The surface covered by this binder is mostly β-strand, with a helix and several loops alongside, and it mixes lysines and glutamates with exposed hydrophobic side chains. It belongs to the ribosomal processing cysteine protease Prp from Bacillaceae, and the binder is an antibody Fv.

Target: MIKVIVKKSITEDRILHVTIKGHAYYDEPGKDIVCSAVSALAIGAVNSVEILLNLNLNPKEGLEENGYLAWDVPKIDDPQTDDRLQLLMKAMVESLLMIEEEYKRYIKVFIETAQ

Starting design: VH: QVQLPESGPRLVKPSETLSLTCSVSGESSSDIINIFTWIRQHPGKGLEWIGNIDDDGNTNYSPSLKTRLTISIDTSKNQFYLRLNSATAADTAVYYCARREGRRSGGSLTGNGIDVWGQGTTVTVSS VL: DIVMTQSPLSLPVTPGEPASISCRSSQSLLDSDGFPTLDWYLQKPGQSPQLLIYLDDVRASGVPDRFSGSGSGTYFTLKISRVEAEDVGVYYCMQSTEDPHTFGQGTKVEIK

All structures and binding effects described here are computed predictions, not laboratory measurements. Numbering is sequential along each chain. Binder residues are labelled heavy-chain or light-chain, and unlabelled residues belong to the target.

At the outset, heavy-chain CDR-H3 lies along the strand from V109 to T113 and reaches L97 and E100 on the helix. Light-chain residues meet K3, K7, K108 and their neighbours. Each step mutates the running best, initially the starting design.

## Step 1: Heavy-chain 103 and light-chain 57

The mutations are heavy-chain R to K at position 103 and light-chain D to T at position 57. The CDR-H3 arginine rests against L97 and I111, forms a salt bridge with E100 and hydrogen-bonds to the V109 backbone. The CDR-L2 aspartate pairs with K3 and has a backbone hydrogen bond to K21.

The variant is predicted to bind far more weakly and is dropped. It has no reliable placement on the target, so its contacts are unknown. Losing the arginine's broad guanidinium group, the aspartate's charge or both could be responsible.

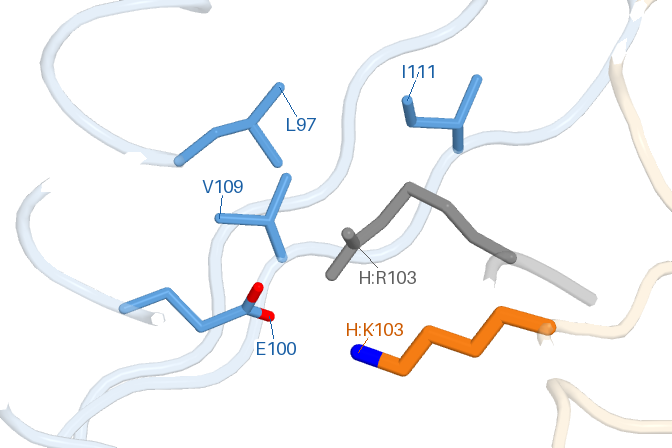
Heavy-chain R to K at position 103, overlaid on the earlier pose, with the old side chain gray, the new one orange and target L97, E100, V109 and I111 blue. Here and below, any dashes link polar atoms that lie close in one sampled model; a bond that most other predictions lack is treated as absent in the text.

## Step 2: Heavy-chain 29 and 115

Two heavy-chain mutations come together: S to F at position 29 in CDR-H1 and D to N at position 115 in CDR-H3. The serine only grazes K8, and the aspartate Q115.

This is a better predicted binder and becomes the running best. The phenylalanine settles against I10, T11 and T113, while the asparagine just brushes T113. Extra surface buried by the ring is a plausible cause, though neither mutation is tested alone.

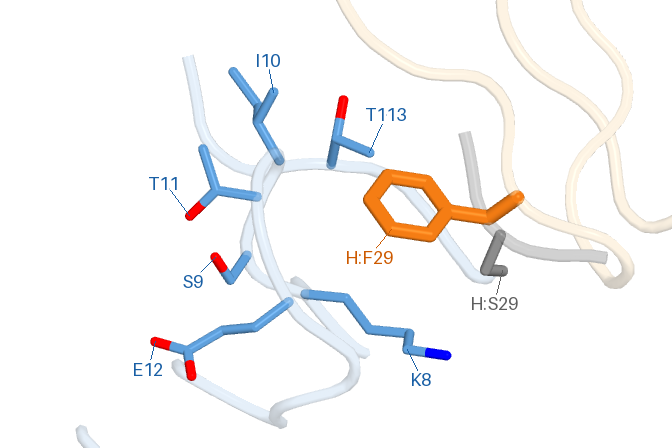
Heavy-chain S to F at position 29, with target K8 through E12 and T113.

## Step 3: Heavy-chain 101

The mutation is heavy-chain E to G at position 101. This CDR-H3 glutamate lies against E112 and T113, hydrogen-bonding to both the backbone and side chain of T113.

Predicted binding is weaker, so the glutamate stays. Glycine makes no lasting contact, and heavy-chain F29 shifts its packing from I10 and T113 to D13. Removing the bonds to T113 probably loosens the hold on this strand.

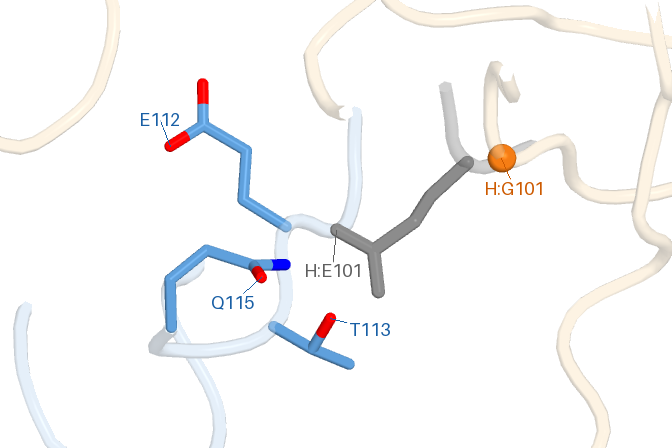
Heavy-chain E to G at position 101, with target E112, T113 and Q115.

## Step 4: Heavy-chain 111

Heavy-chain G to L at position 111 replaces a CDR-H3 glycine that scarcely reaches F110.

Predicted binding is about the same, and the running best stands. Leucine also only skims F110, while contacts elsewhere are both gained and lost. The added bulk seems to find nothing to fill.

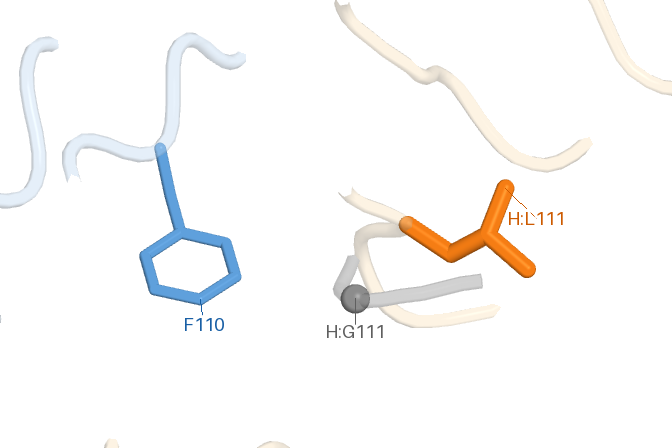
Heavy-chain G to L at position 111, with target F110.

## Step 5: Heavy-chain 116

Heavy-chain V to Q at position 116 alters a CDR-H3 residue with no consistent target contact.

The variant is predicted to bind about as tightly and is not kept. Glutamine touches and hydrogen-bonds to Q115 at the target's terminus. Such a bond may be worth little more than the bonds to water it replaces.

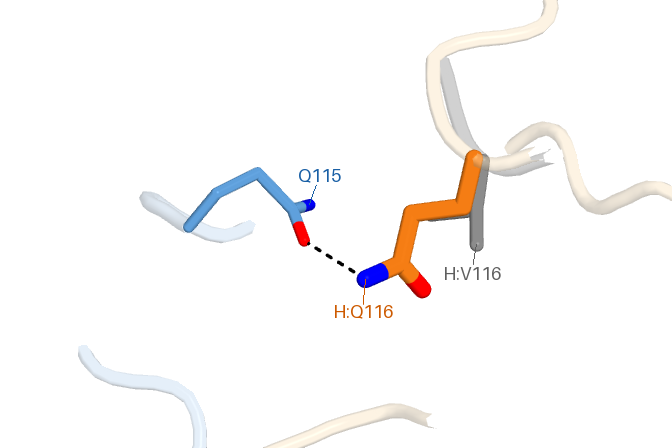
Heavy-chain V to Q at position 116, with target Q115.

## Step 6: Light-chain 61

In CDR-L2, light-chain S to P at position 61 replaces a serine that hydrogen-bonds to K7.

The result is a poorer predicted binder, which is set aside. Proline makes only glancing contact with K7. It has no hydroxyl to accept a bond from lysine and also constrains the backbone, and either could explain the decline.

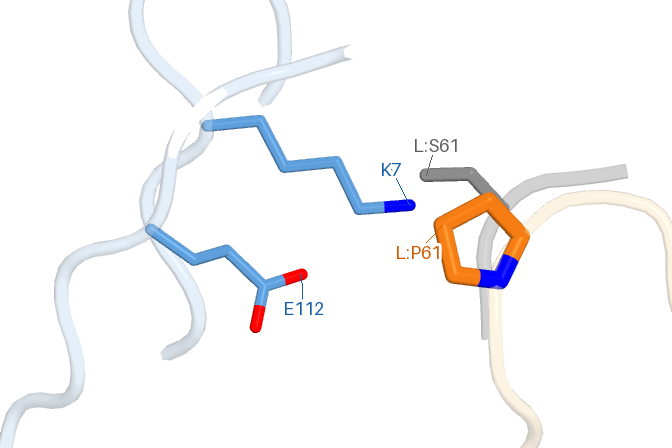
Light-chain S to P at position 61, with target K7 and E112.

## Step 7: Heavy-chain 110

The mutation is heavy-chain T to L at position 110 in CDR-H3. The threonine touches F110 in the starting design but has no stable contact in the running best.

The variant is predicted to bind more tightly and is carried forward. Leucine lies against K108, probably using the nonpolar stem of that lysine. New hydrogen bonds from heavy-chain S105 to E100 and heavy-chain N112 to E112 may also help, although some packing on L97 and T113 is lost.

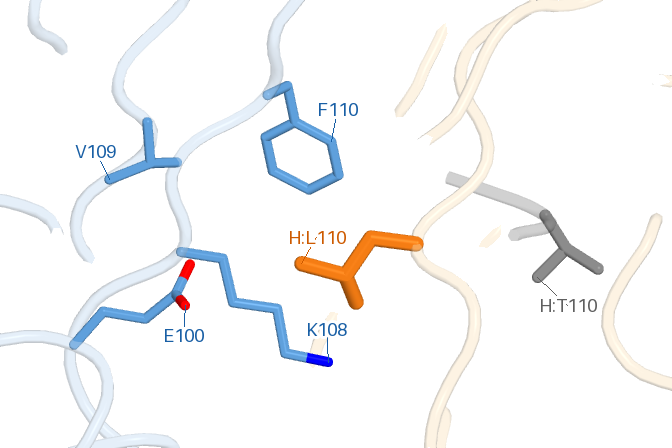
Heavy-chain T to L at position 110, with the old binder overlaid on the new pose beside target E100, K108, V109 and F110.

## Step 8: Light-chain 35

Light-chain F to L at position 35 replaces a CDR-L1 ring that sits among M1, K3, Y106, I107 and K108.

This is a far poorer predicted binder, and phenylalanine is retained. No dependable bound arrangement emerges. Leucine is hydrophobic too, but presumably cannot span this patch as a broad, flat ring does.

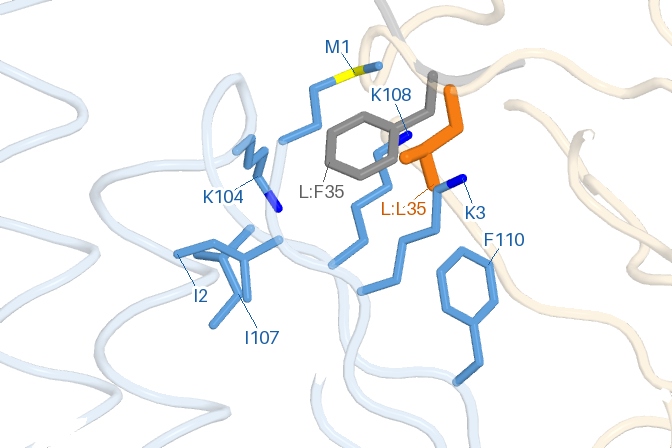
Light-chain F to L at position 35, overlaid on the earlier pose among target residues including M1, K3, I107 and K108.

## Step 9: Heavy-chain 103 and light-chain 31

Heavy-chain R to K at position 103 is now paired with light-chain D to T at position 31. The arginine engages E100, I111 and the V109 backbone, and the CDR-L1 aspartate forms a salt bridge with K108.

The pair is predicted to bind far more weakly and is discarded. Lysine keeps the bonds to E100 and V109 but loses the packing against I111, while threonine loses hold of K108. Either loss could matter, and their shares cannot be separated.

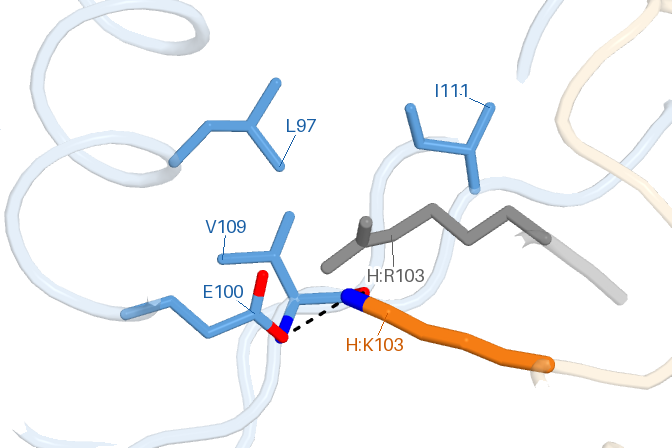
Heavy-chain R to K at position 103, with target L97, E100, V109 and I111.

## Step 10: Light-chain 55

The mutation is light-chain L to R at position 55. This CDR-L2 leucine rests on K3 and F110, and its backbone hydrogen-bonds to K3.

Predicted binding weakens, leaving the running best in place. Arginine preserves the backbone bond and the F110 contact, but no longer packs against K3 and brings a positive charge close to K108. Repulsion on this lysine-rich surface is a likely cause.

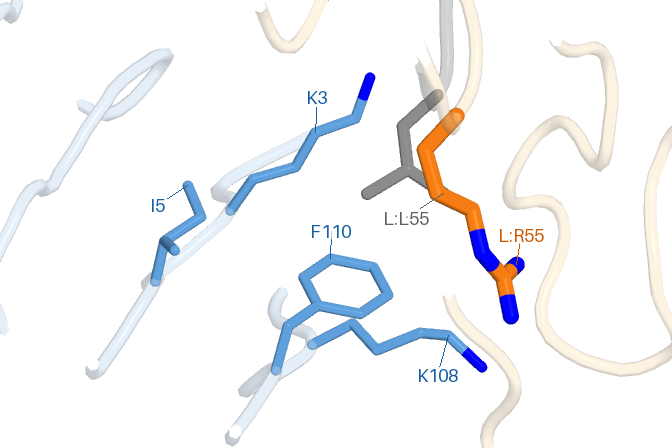
Light-chain L to R at position 55, with target K3, I5, K108 and F110.

## Step 11: Light-chain 61

Light-chain S to K at position 61 changes the serine that hydrogen-bonds to K7.

A far poorer predicted binder results, so serine remains. Lysine merely brushes K7, A114 and Q115. Both replacements at this position lose the hydrogen bond, suggesting that it matters, and a positive charge near K7 may add a further penalty.

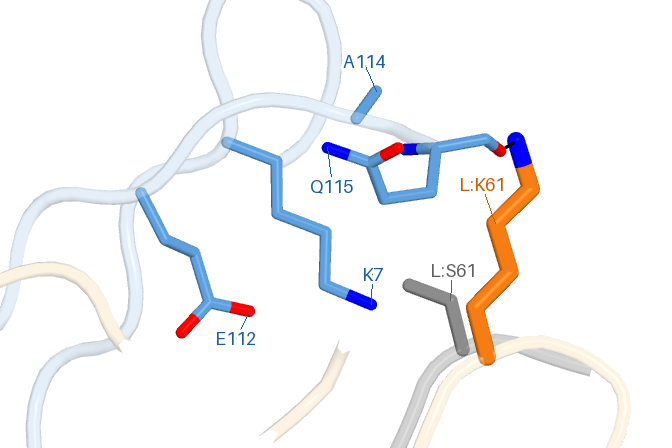
Light-chain S to K at position 61, with target K7, E112, A114 and Q115.

## Step 12: Heavy-chain 101

Heavy-chain E to N at position 101 replaces the glutamate that touches E112 and T113 and hydrogen-bonds to the latter.

The variant is predicted to bind more tightly and becomes the running best. Asparagine keeps the bonds and packing with T113 but leaves E112. Heavy-chain R103 and heavy-chain L110 gain backbone-to-backbone hydrogen bonds with I111, while heavy-chain N112 loses its bond there. Unlike glycine, asparagine holds on to T113, and it may benefit from doing so without a negative charge beside E112.

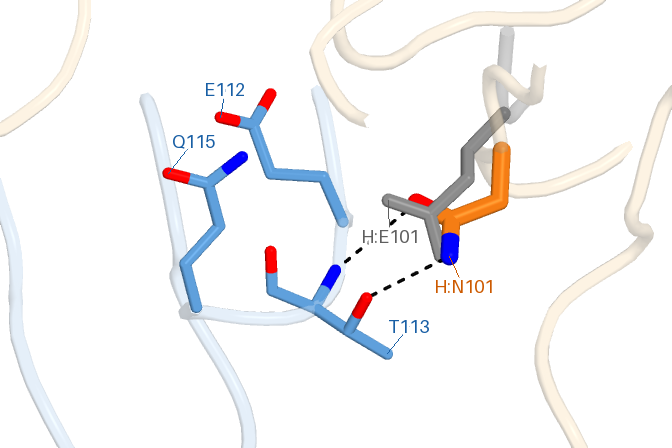
Heavy-chain E to N at position 101, with target E112, T113 and Q115.

## Step 13: Heavy-chain 112

The mutation is heavy-chain N to T at position 112. This CDR-H3 asparagine lies against E112 and hydrogen-bonds to it through both backbone and side chain.

Predicted binding is essentially unchanged, and the mutation is not adopted. Threonine only grazes F110, I111 and E112, and the new backbone bonds to I111 disappear. Gains elsewhere, including a bond from heavy-chain S105 to E100, may compensate, but the contacts do not clearly explain the tie.

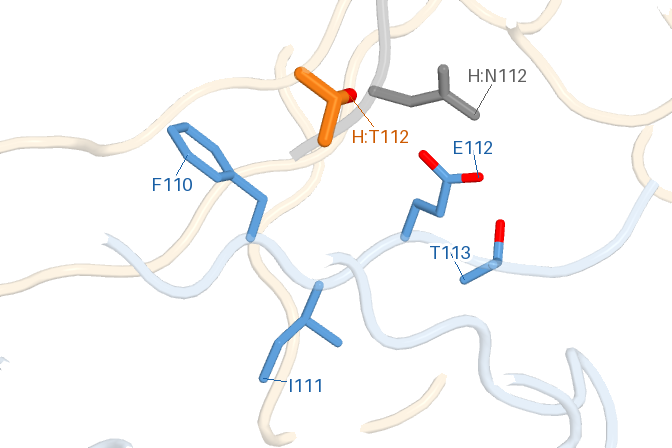
Heavy-chain N to T at position 112, with target F110 through T113.

## Step 14: Heavy-chain 111 and light-chain 36

Heavy-chain G to D at position 111 accompanies light-chain P to I at position 36. The glycine lightly touches F110, I111 and E112, and the CDR-L1 proline skims M1 and K3.

This variant is predicted to bind far more weakly and is dropped. Aspartate barely reaches F110, and isoleucine has no lasting contact. Heavy-chain N101 and heavy-chain R103 lose their bonds to the backbones of T113 and I111, respectively. Negative charge near E112 or a change in the shape of either loop could be responsible.

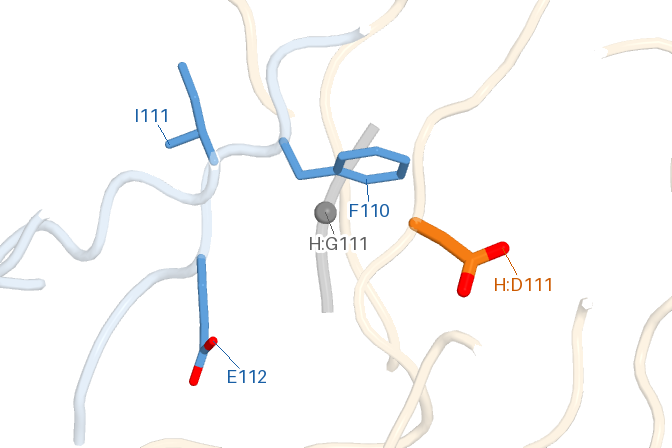
Heavy-chain G to D at position 111, with target F110, I111 and E112.

## The resulting design

The overall best comes from step 12 and is predicted to bind far more tightly than the start. Its mutations are all heavy-chain: S to F at position 29, E to N at position 101, T to L at position 110 and D to N at position 115.

Final design: VH: QVQLPESGPRLVKPSETLSLTCSVSGESFSDIINIFTWIRQHPGKGLEWIGNIDDDGNTNYSPSLKTRLTISIDTSKNQFYLRLNSATAADTAVYYCARRNGRRSGGSLLGNGINVWGQGTTVTVSS VL: DIVMTQSPLSLPVTPGEPASISCRSSQSLLDSDGFPTLDWYLQKPGQSPQLLIYLDDVRASGVPDRFSGSGSGTYFTLKISRVEAEDVGVYYCMQSTEDPHTFGQGTKVEIK

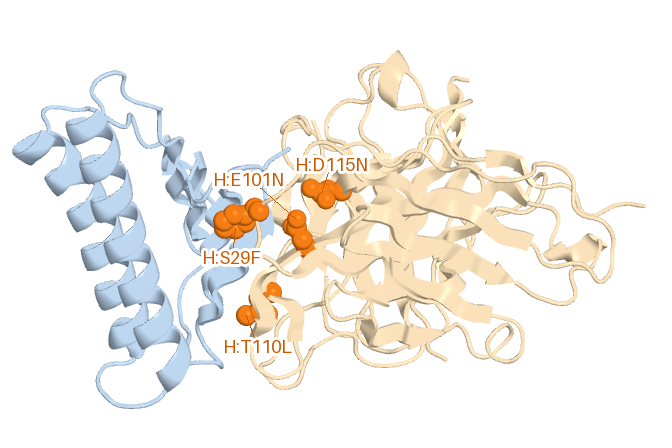
The final complex, with the target pale blue, the binder pale orange and side chains that differ from the start shown as orange spheres.

## What this target wants

The predictions favor a heavy-chain CDR-H3 that follows the strand from K108 to T113, with a hydrophobic side chain at position 110 against K108 and F110, and a neutral hydrogen-bonding one at position 101 facing T113. They also favor keeping heavy-chain R103, which links E100 to that strand, and placing an aromatic ring at heavy-chain position 29 beside the I10 to D13 loop, though both conclusions rest on paired mutations.

On the lysine-rich side, the predictions favor the ring of light-chain F35, the nonpolar side chain of light-chain L55 and the small hydroxyl side chain of light-chain S61. Acidic residues at light-chain positions 31 and 57 suit K108 and K3, again on paired evidence.

The changes to avoid are those that put positive charge near the target's lysines, shrink the light-chain ring, or remove the hydrogen bonds to K7 or T113. Extra bulk at heavy-chain position 111 or a new bond to the terminal Q115 brings no clear predicted gain.